# Mutating a minibinder against a bacterial DUF6922 protein

Target, a bacterial DUF6922 domain-containing protein (possibly a single domain of it): MSTVIKNINGKEYAYIAYRSGRKVVQRYIGPVSSPATKARLEAIASQKAVPQEFSWLFWDTDPAKIDLKANGRYVIERVLETGGFEEFSWIQKVYPTRLIMETCEISRKVSPKSKNFWRVWFDEGAY

Starting binder, 63 residues: SIYKRFKALLRYAIENEDFTREEAYNFLYSMAKYLRENYSEDEAKSIEKKLYDVFESLLKKKQ

Co-folded model of the target and the binder:
Amino acid sequence: MSTVIKNINGKEYAYIAYRSGRKVVQRYIGPVSSPATKARLEAIASQKAVPQEFSWLFWDTDPAKIDLKANGRYVIERVLETGGFEEFSWIQKVYPTRLIMETCEISRKVSPKSKNFWRVWFDEGAY
Amino acid sequence: SIYKRFKALLRYAIENEDFTREEAYNFLYSMAKYLRENYSEDEAKSIEKKLYDVFESLLKKKQ
Repeated sequence: MSTVIKNINGKEYAYIAYRSGRKVVQRYIGPVSSPATKARLEAIASQKAVPQEFSWLFWDTDPAKIDLKANGRYVIERVLETGGFEEFSWIQKVYPTRLIMETCEISRKVSPKSKNFWRVWFDEGAY
Repeated sequence: SIYKRFKALLRYAIENEDFTREEAYNFLYSMAKYLRENYSEDEAKSIEKKLYDVFESLLKKKQ
């Protein structure tokens, strides 16, 4: 994933480039002069924001407003309840496995069916 | 191994009455994508084939 800056009529506009299957896709972030755009670019650079390929998980909010550190429980809960293995692999790179397991066990937002499914995964992985 | 872990998940999904066949198919698809992204083409294809064979075998037993 990378950021792309386009200069249009003397103004700079930020885009994010990422792989979607075999394609590289660009999505608009905003004008570089905007504080919101600058904050989003910094969050992407520091890996504190949801990658675009996983934004579909967060249909009930603007994914750009999700802070992976501050909103970690919410992110983990959504991945455990609705995500597949690509999404799960992503949060394992972001959060300690112990935190993911604890959230799975404790959270009332993760259904019993999802808890049982992920327990099989953890048990086979010696966790 | 990743094959053993994914096989256990497929077995749970198909043999546990809480998962529908469609839900199990969705996880198999996600497993395939995970394999293609994290393993060589040859390894991914080999593991995917084994998982598809397991999946089909388990579905026949549910009949």

The binder meets the target with two helices and the loop between them. The first helix lies against target N116, F117, V120, W121, E124 and G125. The loop reaches target K113, and the second helix runs from there past F117 to G84, F85, E86 and S89.

All structures and outcomes here are predictions, and none has been checked by experiment. Each mutant is made from the best design so far, called the template, and compared with it.

## 1. E to K at position 23

Binder E23, in the second helix, forms a salt bridge with target K113. With lysine here, the prediction is a large regression from the template.

The model cannot place this mutant reliably. Reversing the charge probably turns an attraction to K113 into a repulsion.

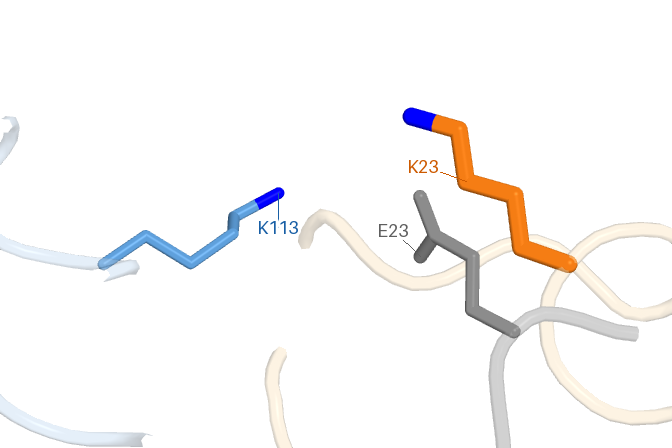
E to K at position 23 beside target K113, with the old side chain gray, the new one orange and target residues blue. The close-ups each come from a single predicted structure, whose polar contacts are dashed; the text follows the consensus of the predictions, so the two can differ.

## 2. E to S at position 23

Serine replaces the same partner of target K113, offering a short, neutral side chain. The model suggests that this leaves affinity lower than before.

Again no dependable pose emerges. Serine brings no repulsion, so simply losing the negative charge appears costly in this template.

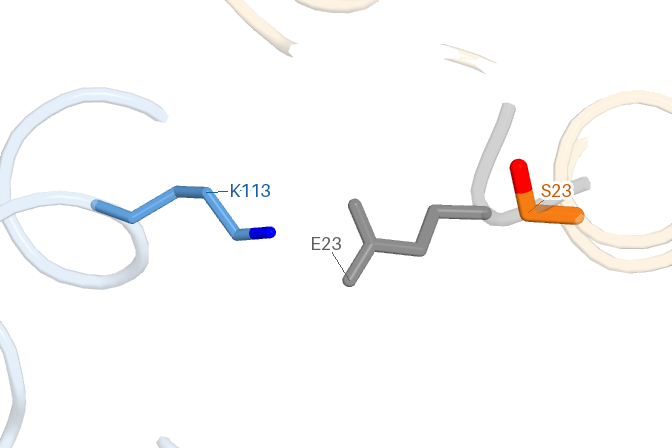
E to S at position 23 near target K113, with the mutant laid onto the earlier design's pose.

## 3. Y to W at position 12

Binder Y12, in the first helix, rests against target N116, F117 and V120. If the binder takes on tryptophan, its engagement with the target will likely be severely impaired.

The binding geometry becomes uncertain. The double ring may be too broad for the space that tyrosine fills.

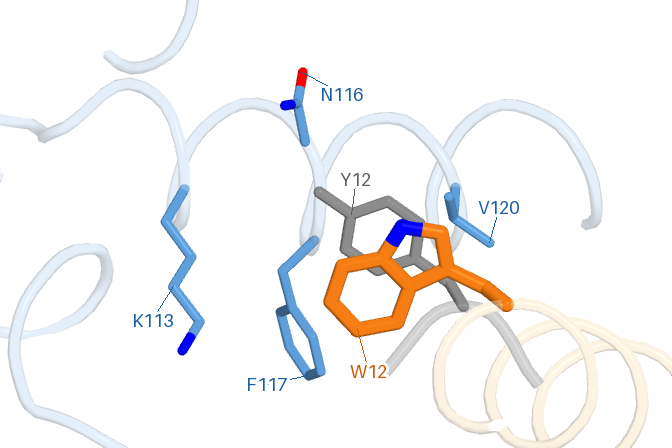
Y to W at position 12, with target K113, N116, F117 and V120.

## 4. S to R at position 30

Binder S30, in the second helix, makes a hydrogen bond to the backbone of target F85. Arginine is predicted to be a step down from the template.

No trustworthy complex results. A position so close to the target backbone may lack room for a long side chain.

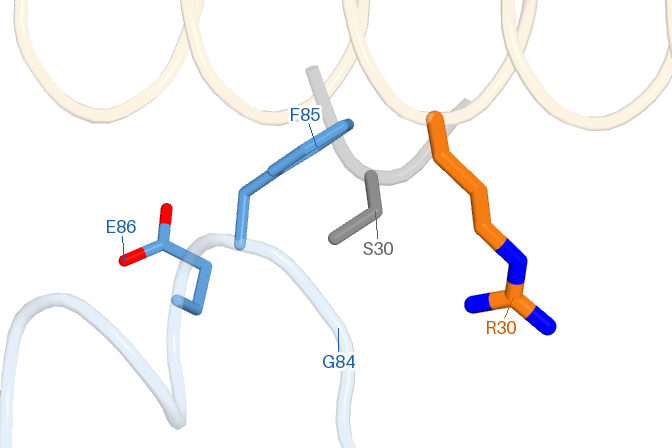
S to R at position 30, with target G84, F85 and E86.

## 5. F to L at position 19

Binder F19, in the loop, lies against target K113 and F117. The model suggests that leucine lowers affinity.

The mutant's placement is unresolved. Leucine keeps the hydrophobic character, but a flat ring may better suit the lysine's carbon chain and the neighbouring phenylalanine.

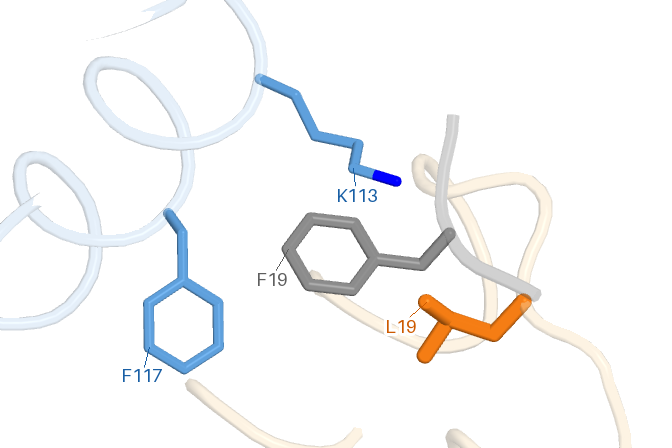
F to L at position 19 near target K113 and F117, with the mutant laid onto the earlier design's pose.

## 6. F to M at position 27

Binder F27, in the second helix, touches target G84, F117 and W118. With methionine in its place, engagement will likely be enhanced, and this mutant becomes the template.

M27 keeps only the F117 contact. Elsewhere, binder Y34 picks up target E86, while binder Y12 slips off F117, S30 loses its hydrogen bond and K33 fits less closely against E86. These contacts do not explain the gain, though a flexible side chain may settle more easily than a rigid ring.

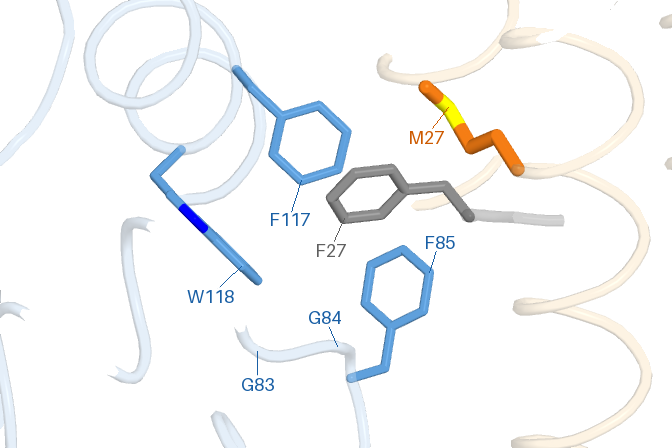
F to M at position 27, with target G83, G84, F85, F117 and W118.

## 7. Y to M at position 12

Binder Y12 now touches target N116 and V120. Methionine here gives a predicted regression from the template.

M12 holds V120 and reaches F117, but gives up N116. Since tryptophan also loses ground, the site seems to suit tyrosine's particular shape and polar tip.

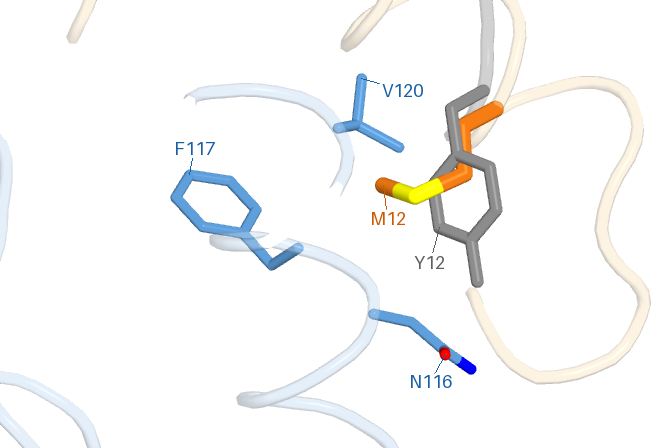
Y to M at position 12, with target N116, F117 and V120.

## 8. E to Y at position 23

Binder E23 still pairs with target K113 when tyrosine is substituted. The model suggests that affinity ends up far lower than before.

No convincing pose is found. Lysine, serine and tyrosine all remove the negative charge, which is the simplest explanation for their shared decline.

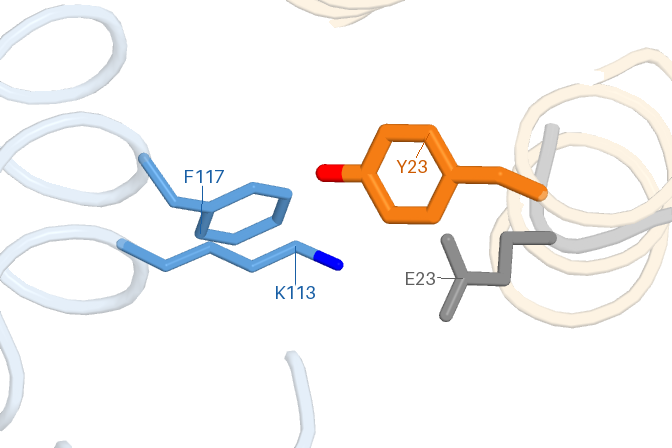
E to Y at position 23, with target K113 and F117.

## 9. D to W at position 18

Binder D18, in the loop, sits against target K113 and hydrogen-bonds to it through its own backbone. With tryptophan, engagement will likely be greatly impaired.

The model settles on no clear arrangement. A backbone bond could in principle survive the swap, so the cause may be bulk, a distorted loop or the loss of an acid near K113.

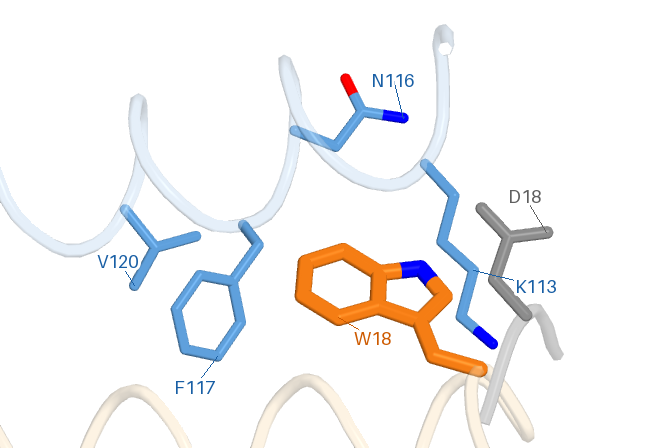
D to W at position 18, with target K113, N116, F117 and V120.

## 10. K to D at position 4

Binder K4, in the first helix, only grazes target E124. Aspartate is computed to be a setback relative to the template.

D4 makes equally little contact. Charges act over a distance, so an acid near E124 is plausibly unfavorable even without close packing.

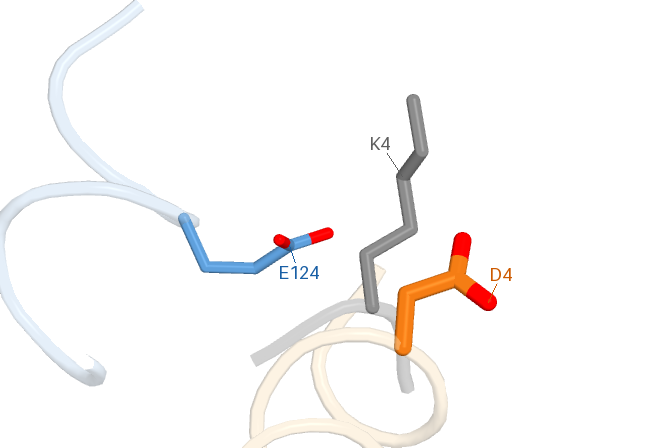
K to D at position 4, with target E124.

## 11. R to E at position 5

Binder R5 lies against target W121 and E124 and donates a hydrogen bond to the W121 backbone. The model suggests that glutamate reduces affinity.

E5 keeps both neighbours and touches G125, but the hydrogen bond is gone. That loss and another negative charge beside E124 probably account for the decline.

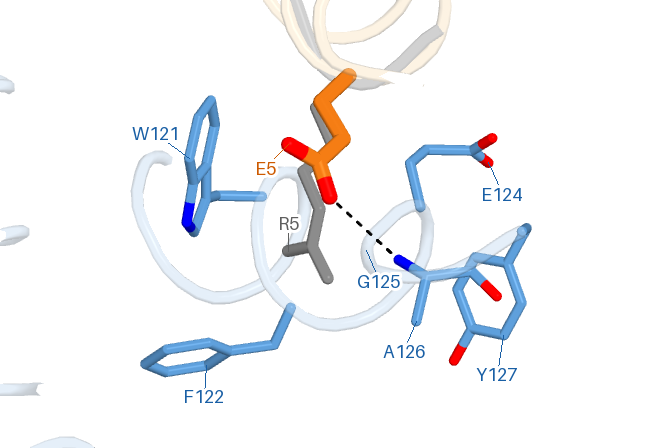
R to E at position 5, with target W121, F122, E124, G125, A126 and Y127.

## 12. A to S at position 8

Binder A8, in the first helix, sits against target E124. If it becomes serine, engagement will likely be sharply weakened.

S8 keeps the contact and adds a hydrogen bond to E124. Binder K33 gains packing and a salt bridge with target E86, and binder S30 trades packing against F85 for a bond to its backbone. The contacts do not explain so large a drop. Serine's lower helix propensity, or the cost of burying its hydroxyl, may contribute.

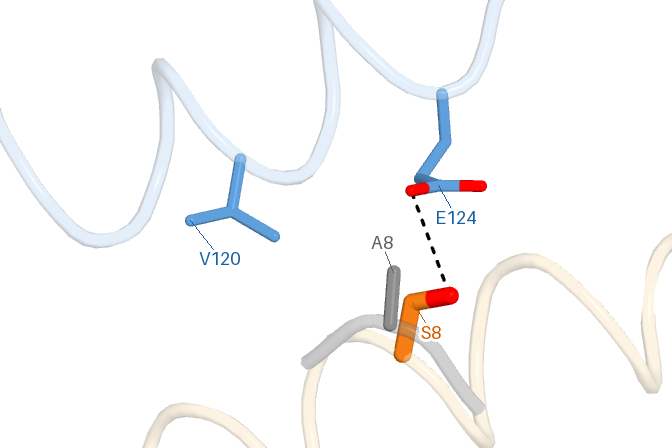
A to S at position 8, with target V120 and E124.

## 13. I to T at position 2

Binder I2, at the start of the first helix, touches target W121. Threonine gives essentially no predicted change, and the template stays.

T2 has no persistent contact with the target. This peripheral contact seems dispensable, perhaps because binder R5, F6 and L9 also cover W121.

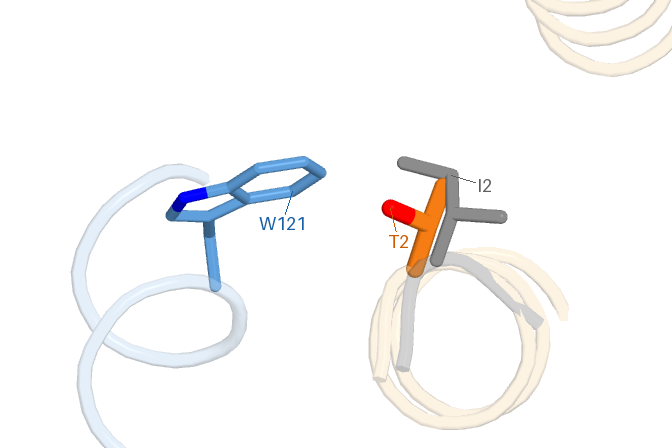
I to T at position 2, with target W121.

## 14. F to Y at position 19

Binder F19 contacts target K113 and F117, and tyrosine adds a hydroxyl to its ring. The model suggests that this leaves affinity higher than before. The mutant becomes the template, retaining M27.

Y19 stays against K113 but loses F117, and no new hydrogen bond appears, so the contacts leave the gain unexplained. Taken with the leucine result, it suggests that an aromatic ring matters here and that a polar edge suits the charged surroundings.

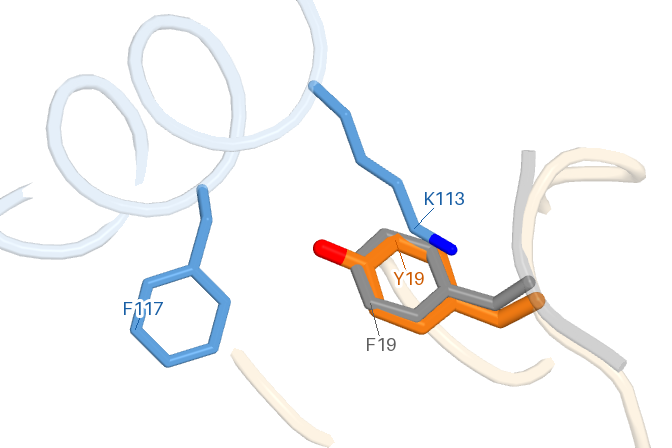
F to Y at position 19, with target K113 and F117.

## 15. Y to S at position 34

Binder Y34, in the second helix, spans target F85, E86 and S89. With serine, engagement will likely be enhanced, and the mutation joins M27 and Y19 in the template.

S34 touches only F85. Binder Y12 and Y19 regain target F117, and M27 reaches F85. Binder E23 loses its salt bridge with K113, and binder N38 its hydrogen bond to E86. Removing the ring may let the binder seat better on the two target phenylalanines, outweighing those polar losses.

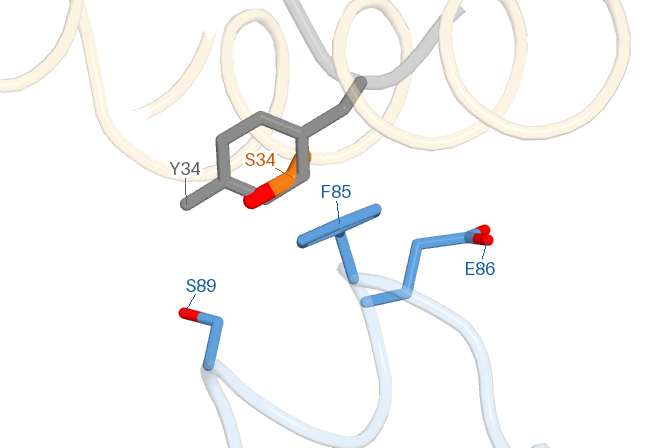
Y to S at position 34, with target F85, E86 and S89.

## 16. K to R at position 33

Binder K33 lies along target E86 and forms a salt bridge with it. Arginine is predicted to be about level with the template, which is kept.

R33 reproduces both interactions, so either long, positive side chain appears to serve.

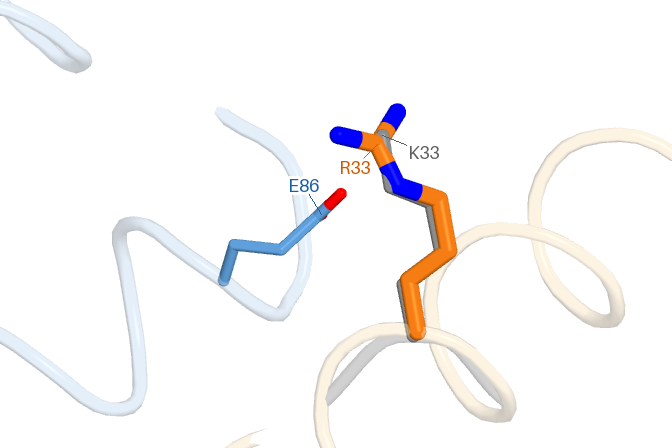
K to R at position 33, with target E86.

## 17. N to H at position 38

Binder N38, in the second helix, hydrogen-bonds to target S89 and K93. The model suggests that histidine leaves affinity lower than before.

H38 keeps the S89 bond but loses K93, and the return of the salt bridge between binder E23 and target K113 does not compensate. Asparagine's compact amide probably serves both partners better than a ring can.

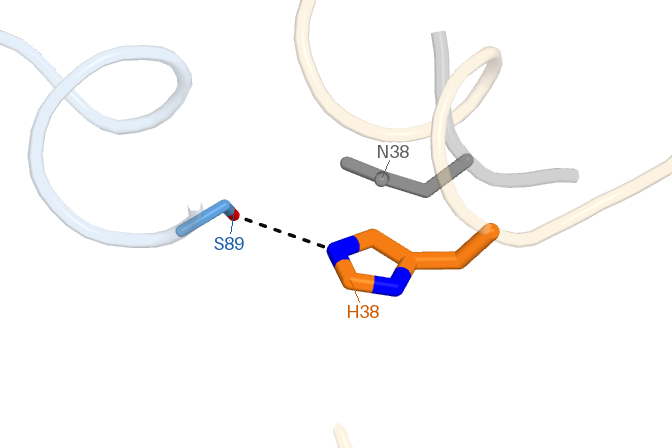
N to H at position 38 near target S89, with the old binder laid onto the new pose.

## The final design

Mutant 15 is the best overall, carrying F to Y at position 19, F to M at position 27 and Y to S at position 34. It is predicted to be far better than the starting binder, and its interface is modelled with confidence.

Final binder: SIYKRFKALLRYAIENEDYTREEAYNMLYSMAKSLRENYSEDEAKSIEKKLYDVFESLLKKKQ

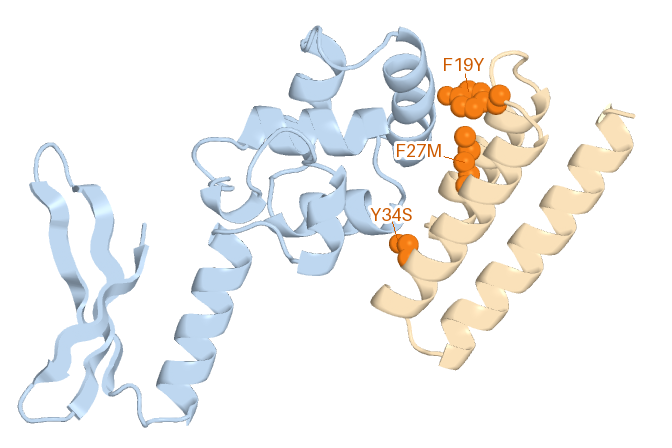
The whole final complex, with the target pale blue, the binder pale orange and the side chains that differ from the start as orange spheres.

## What this target wants from a binder

The predictions favor hydrophobic coverage of target F85, F117, V120 and W121. Binder F6, L9 and M31 supply much of it in the model, though none was mutated. Around them, the preferred side chains are tyrosine at 12 and 19, flexible methionine at 27 and small serine at 30 and 34. Position 2 tolerates threonine.

At the rim, the predictions favor matching the target's charges: binder K4 and R5 near E124, lysine or arginine at 33 opposite E86, and D18 and E23 near K113. The support for E23 comes from earlier templates, as the final model lacks its salt bridge. Alanine is preferred at 8, and asparagine at 38, where it reaches target S89 and K93.

The predictions disfavor acids at binder positions 4 and 5, added bulk at 12, 18 and 30, and loss of the ring at 12 or 19. An extra hydrogen bond is no guarantee of progress, as serine at 8 shows, while slimmer side chains at 27 and 34 improve the predicted binding even though each touches fewer target residues.